# Minibinder mutations against an HTH gntR-type domain-containing protein

The target is an HTH gntR-type domain-containing protein.

Target sequence: MDGIDDLSRLRAFIEGEAERGNTQLPPEPKLAEALDVSRGRLRTLLKRVEDEGLIWRHVGKGTFIGEREVDPTAPEWAADVSLGDIMDARRLLEPMLAGQAAINARPADLSAMEKSLTEMETAASYAQWKRLDERLHRLIATATRNPLLLLLHDTLRGQGRSGLDTRLNAVFGQETAPSATNRQHEAIVAAIRSGDPESAENAMRDHLTSVREQLFGLR

Starting binder sequence: MRTPEERREALRELYEEVKEAVREQMGSDPEDYRISPEFKRLIDKAADDKSGEDLGQIASILAQIF

Computed backbone of the complex, before any changes:
């Protein structure tokens, strides 16, 4: 079959799926089989119909029929972001959030952070500890009292899924011990309470650097 | 993980998964994110640590990155 016939068949397939109420195409191997084309040929055809606005792609979720829908929790650029990019961005941004929190935190913000520290110390499981850790970092971003900084925090922290959560929960499930990380969190919150932005920045930077150094060494 | 042998095997499997995650997810240059020998030693040591401190340290490190 020539390329024009293949493209027409793909368009007809897409239209048929849409008429049946389907919003998503089959995985590429099945689609290539259905159209009797190679995987490489299919990718060329898919790019063509994507350029025509008939489909759009979401990394990790598949290929969808129709025009691209804006997903406020899954921005287009997220497909190109590595976990390393996230780690690097955290090291640059999160110290500044802690510094701003030191300037702008209100008594209720400090109380919430201190409560979170107490809960982390007595967490019953790794999963609970990890949720409290994420909450503490978000409380710090909230304490900046700048909605745009909180949005940037949430955007950064909403990225990256490693696939290790199930394994980590299985290995560390009910075994949680006080850790050096709890001590580092205490130092960050104490610096924020002091109202000294440079001390808060340094405490957060030291925390993030320490974590990186423990896994990857001095680099 | 109930026995030291079971803990050692679970930690070995975890270490291999961490190596794979670093290779595939941390970025395009594996040399920038090579796992330290010190972390490997901590993994090996944790199987026999009845206090739970080594396990807690490993959990803390991985939770902050992954």

All structures and outcomes described here are computed by a model, and none is measured in an experiment.

## Glu17→Asp + Tyr33→Met + Phe66→Ala

This mutant ranks worse than its parent, the starting design. At the binder's C terminus, Ala66 gives up the ring's contacts with target Leu83 and Leu164, a plausible cost on this hydrophobic surface. Asp17 in helix 1 keeps the salt bridge to target Arg167, and loop residue Met33 still meets target Phe216.

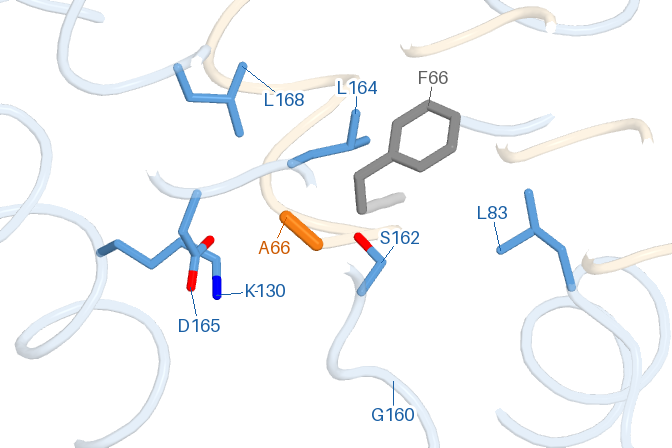
Phe66→Ala near target Leu83, Ser162 and Leu164, with the old side chain gray, the new one orange and target residues blue. The close-ups each come from a single predicted structure, whose polar contacts are dashed; only those that persist from model to model count as bonds in the text.

## Met26→Glu + Glu31→Lys + Arg34→Tyr

These loop mutations bring a predicted loss. Met26 lies against target Leu83, Met87 and Phe216 and hydrogen-bonds through its backbone to Ser82 and Gly84. Glu26 only grazes the site, probably because a charge suits it poorly. Binder Tyr34 reaches target Arg219, while Lys31 finds no lasting partner.

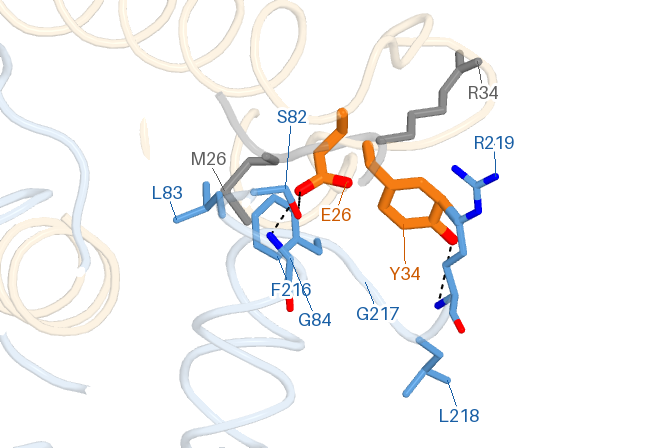
Met26→Glu and Arg34→Tyr near target Leu83, Phe216 and Arg219, with the old binder laid onto the new pose.

## Met26→Phe + Ala59→Tyr + Ala63→Pro

The prediction is essentially unchanged. Phe26 preserves the loop's hydrophobic contacts with target Leu83, Met87 and Phe216, though not its backbone hydrogen bonds. In helix 3, Tyr59 extends to target Trp129 and Pro178, and Pro63 trades target Lys130 for Trp129. The broader contact yields no net benefit.

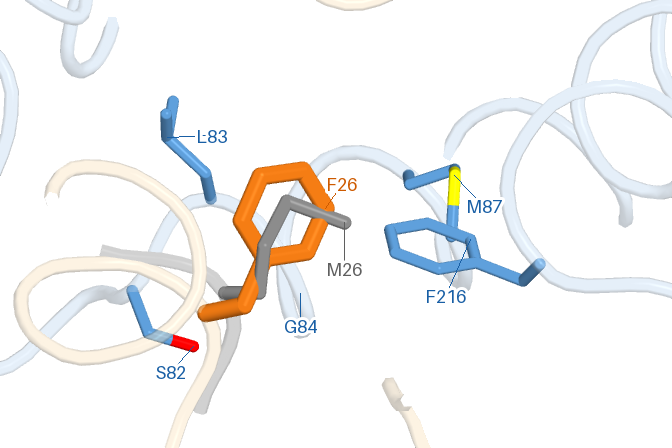
Met26→Phe near target Leu83, Met87 and Phe216, with the old binder laid onto the new pose.

## Val18→Ile + Gln25→Lys + Glu31→Tyr

The mutant comes out behind in the prediction. At the end of helix 1, Gln25 hydrogen-bonds to the backbone of target Ser162, and Lys25 does not. Neighboring Met26 also loses its backbone bonds, suggesting a loosened segment. Binder Ile18 only brushes target Leu164, and Tyr31 adds contact with target Arg219.

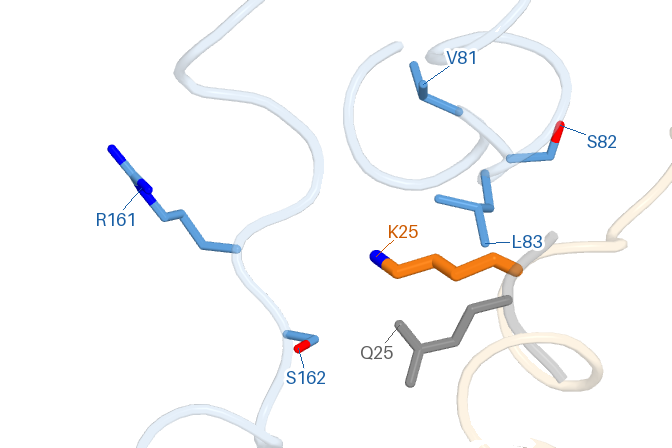
Gln25→Lys near target Leu83 and Ser162.

## Leu14→Val + Tyr33→Ala + Ala63→Glu

Predicted affinity decreases sharply. The shorter Val14 in helix 1 no longer reaches target Arg167 or Phe172, and Ala33 loses target Phe216. Glu63 forms a salt bridge with target Arg157 but leaves Tyr126 and approaches the negatively charged Asp133. Lost packing and repulsion may both contribute.

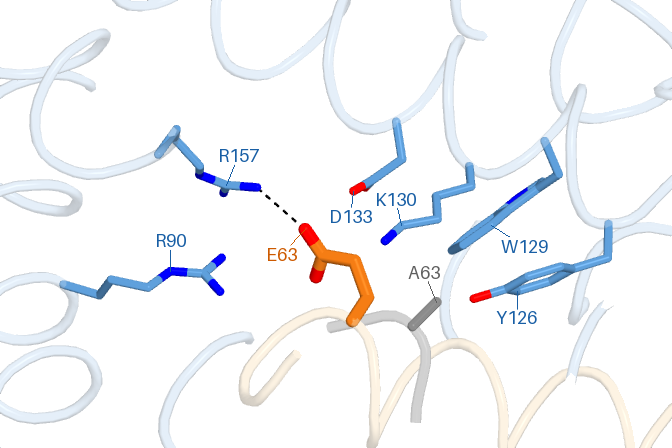
Ala63→Glu near target Tyr126, Asp133 and Arg157.

## Leu14→Lys + Ile35→Leu + Ser36→Ala

This mutant scores far below the parent, and the model cannot place it reliably. Lys14 puts a charge where leucine meets target Leu168, Val171 and Phe172. In the loop, Leu35 reshapes a side chain touching target Leu215, and Ala36 lacks the hydroxyl that bonds to that residue's backbone. Any of these could be responsible.

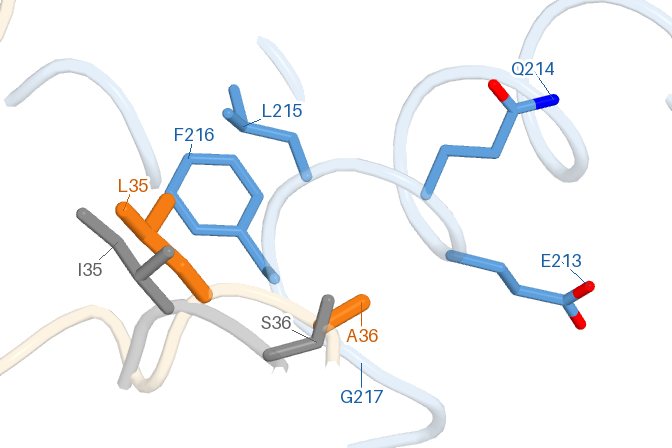
Ser36→Ala and Ile35→Leu near target Leu215 and Phe216.

## Arg34→Asp + Ile61→Val + Phe66→Gly

A large predicted loss follows, with the binding mode left uncertain. Gly66 removes the ring that meets target Leu83 and Leu164, and Val61 shortens a helix 3 side chain lying against target Gln214 and Leu215. These seem likelier causes than the change at binder Arg34, which has little target contact.

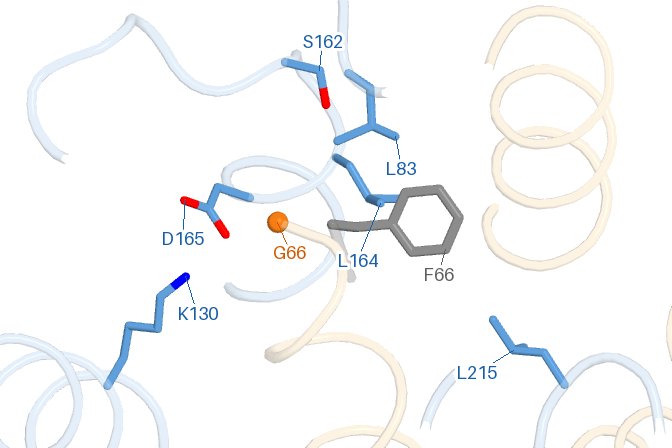
Phe66→Gly near target Leu83, Ser162 and Leu164.

## Phe39→Tyr + Ile61→Val + Ala63→Val

The mutant ranks much worse. Val61 loses target Leu215, and binder Ser36 loses its side-chain hydrogen bond to the same residue. Tyr39 in helix 2 adds target Gln214, and Val63 adds target Trp129, but these apparently cannot offset the poorer fit around Leu215.

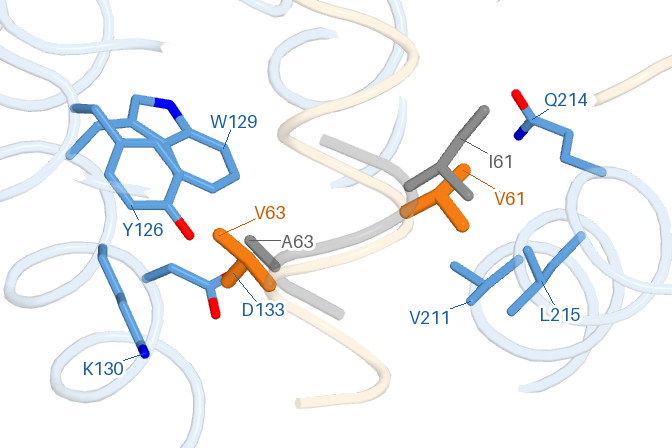
Ala63→Val and Ile61→Val near target Trp129, Gln214 and Leu215.

## Gln25→Met + Arg34→Pro + Ile58→Leu

Predicted affinity decreases. Met25 retains target Leu83 but has no amide to bond with Ser162. As with Lys25, binder Met26 loses its backbone bonds and its contact with target Met87, suggesting that glutamine steadies this segment. Binder Pro34 remains peripheral, and Leu58 keeps helix 3 against target Phe172.

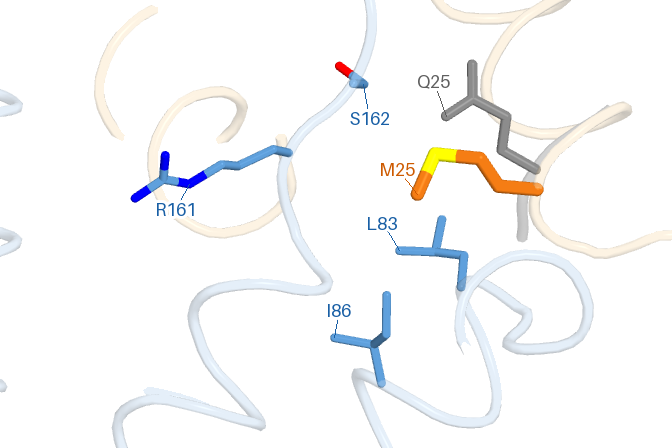
Gln25→Met near target Leu83 and Ser162.

## Glu17→Asp + Glu31→Ala + Ile58→Ala

This mutant scores level with the parent. Asp17 packs less closely against target Arg167 but preserves the salt bridge, and position 31 stays clear of the target. Ala58 still touches target Phe172, which binder Leu62 now also meets, perhaps compensating for the smaller side chain.

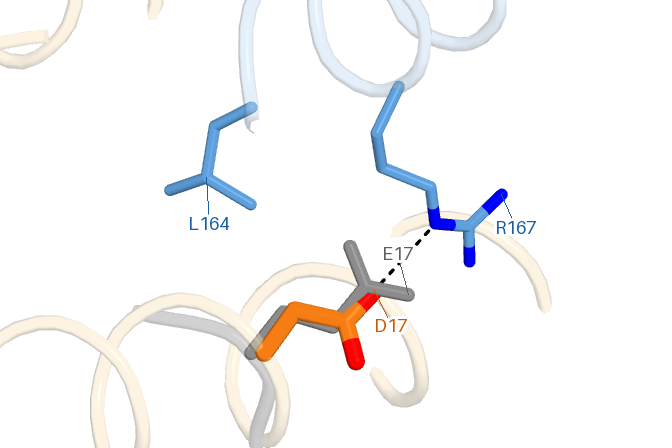
Glu17→Asp near target Leu164 and Arg167.

## Gly27→Thr + Arg34→Phe + Phe39→Ser

The mutant falls far behind in the prediction and has no dependable bound structure. Loop residues Gly27 and Arg34 only skim the target in the parent, whereas Phe39 rests against target Leu215. Ser39 removes that hydrophobic ring, and Thr27 may restrict the turn after helix 1.

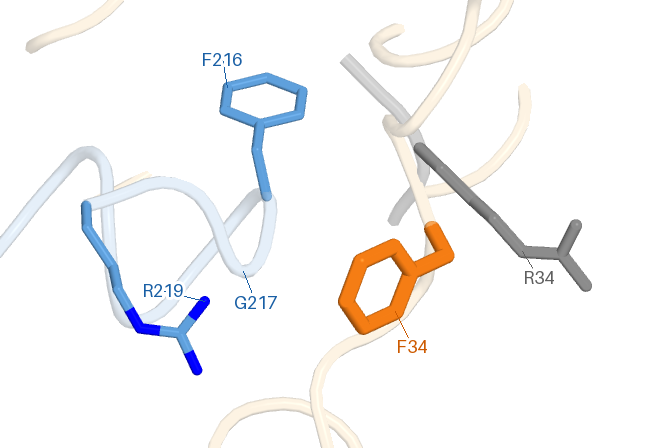
Arg34→Phe near target Phe216 and Arg219.

## Glu13→Met + Ala59→Pro + Leu62→Met

The predicted loss is large, and the placement of the binder is unresolved. Met13 cannot form helix 1's Glu13 salt bridge with target Arg167. Pro59 may distort helix 3 where it meets target Tyr126 and Phe172, while Met62 replaces the leucine touching target Leu168.

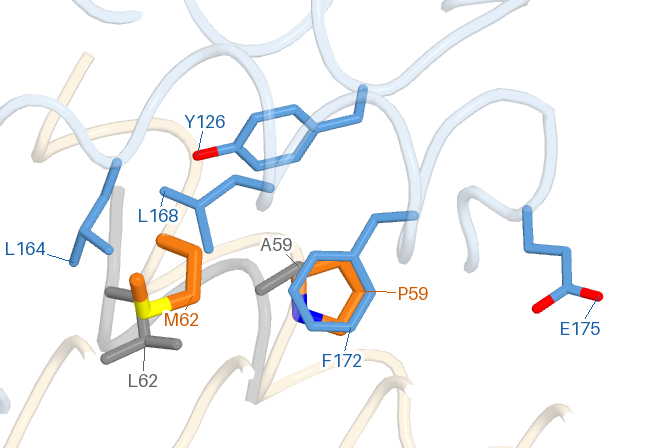
Ala59→Pro and Leu62→Met near target Tyr126, Leu168 and Phe172, with the mutant laid onto the parent's pose.

## Arg34→Glu + Leu55→Met + Gln64→Asn

This mutant ranks better and becomes the parent. Near the end of helix 3, Asn64 exchanges glutamine's hydrogen bond to target Asp133 for one to Thr181, keeping those to Arg90 and His207. Binder Ala59 and Ser60 now engage target Pro178, so the helix may sit more snugly. Met55 retains target Phe172 and Glu34 stays peripheral, but no mutation is tested alone.

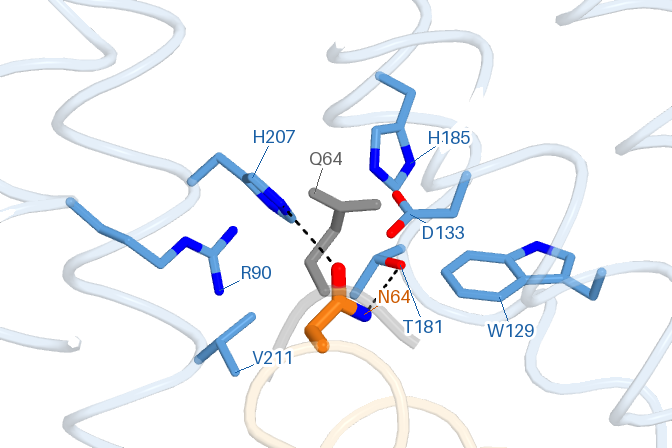
Gln64→Asn near target Asp133, Thr181 and His207.

## Arg23→Gln + Gln25→Asp + Phe66→Arg

Against the new parent, predicted affinity drops steeply. Arg66 gains a salt bridge with target Asp165 but abandons Leu83 and Leu164, and Asp25 loses target Ser162. In helix 1, Gln23 removes a positive charge near target Arg39. The improved charge pairing apparently does not repay the lost packing.

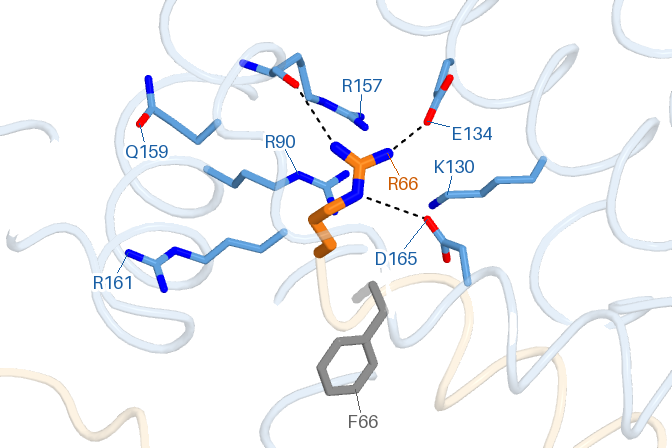
Phe66→Arg near target Arg90 and Asp165.

## Ala21→Val + Ala63→Gly + Asn64→Glu

The mutant comes out ahead in the prediction, and its mutations are carried forward. Glu64 keeps the hydrogen bonds to target Arg90, Thr181 and His207, adds one to His185 and contacts Trp129, which may outweigh its closeness to Asp133. Gly63 gives up side-chain packing but possibly makes room. Val21 presents more hydrophobic surface from helix 1 to target Leu164.

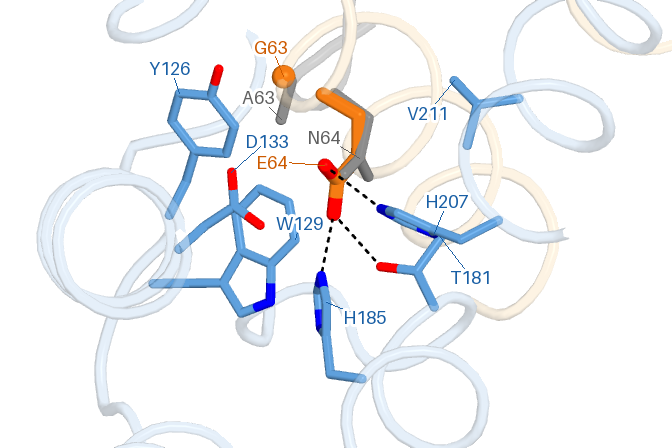
Asn64→Glu and Ala63→Gly near target Trp129, Thr181, His185 and His207.

## Glu17→Asp + Ile35→Gly + Gly63→Trp

This mutant scores below the updated parent, although Trp63 reaches target Tyr126, Trp129, Phe172 and Pro178. Gly35 nearly loses target Leu215 and may loosen the loop. Asp17 keeps its salt bridge and was tolerated earlier, so the lost isoleucine or the bulky tryptophan is the likelier cause.

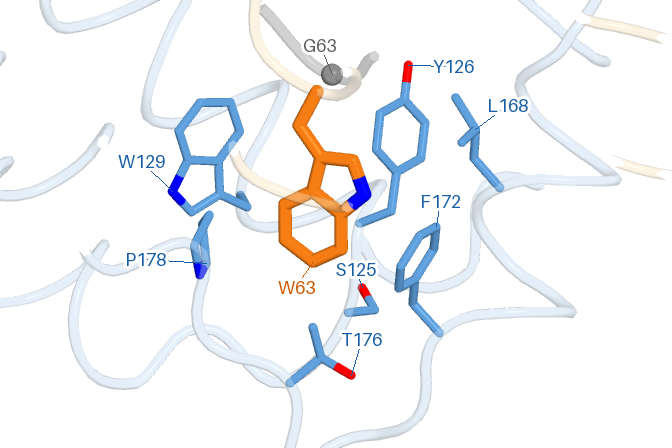
Gly63→Trp near target Tyr126, Trp129, Phe172 and Pro178.

## Asp49→Glu + Gln57→Arg + Ile65→Tyr

The ranking holds about steady, so the parent is retained. At the end of helix 3, Tyr65 extends beyond target Val211 and Leu215 to Met87, Arg212 and Phe216, but binder Ile35 and Leu62 lose Leu215, possibly canceling the benefit. Arg57 preserves the hydrogen bond to target Gln214, and loop residue Glu49 makes no lasting contact.

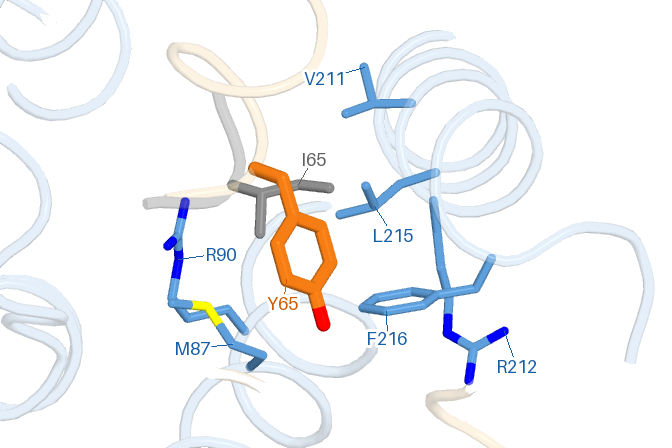
Ile65→Tyr near target Met87, Val211, Leu215 and Phe216.

## The final design and the target's preferences

The best design carries Ala21→Val + Arg34→Glu + Leu55→Met + Ala63→Gly + Gln64→Glu. It ranks better than the start, and its interface is predicted with confidence.

Final binder sequence: MRTPEERREALRELYEEVKEVVREQMGSDPEDYEISPEFKRLIDKAADDKSGEDMGQIASILGEIF

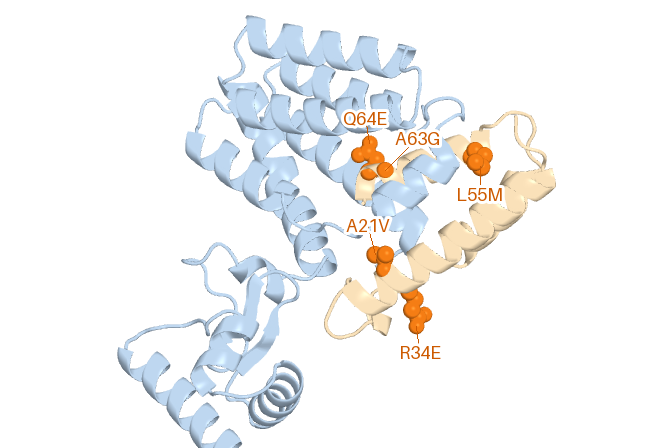
The whole final complex, with the target pale blue, the binder pale orange and side chains that differ from the start as orange spheres.

Because every mutant combines several mutations, preferences at single positions are inferences. The predictions favor substantial hydrophobic side chains on the binder: Leu14 against target Leu168, Val171 and Phe172; methionine or phenylalanine at 26 against Leu83, Met87 and Phe216; Ile35, Phe39 and Ile61 around Leu215; and Phe66 against Leu83 and Leu164.

Among polar contacts, they favor binder Gln25 and Ser36 bonding to the target backbone, and acidic residues at 13 and 17 facing target Arg167. Position 64 suits a hydrogen-bonding side chain, with glutamate reaching target Thr181, His185 and His207 in the best design, beside a small residue at 63.

The predictions disfavor shrinking the hydrophobic anchors, placing charges at binder positions 14, 26 or 66, and replacing Gln25. Larger aromatic side chains at 59, 63 or 65 add contact but bring no predicted gain in the combinations tried.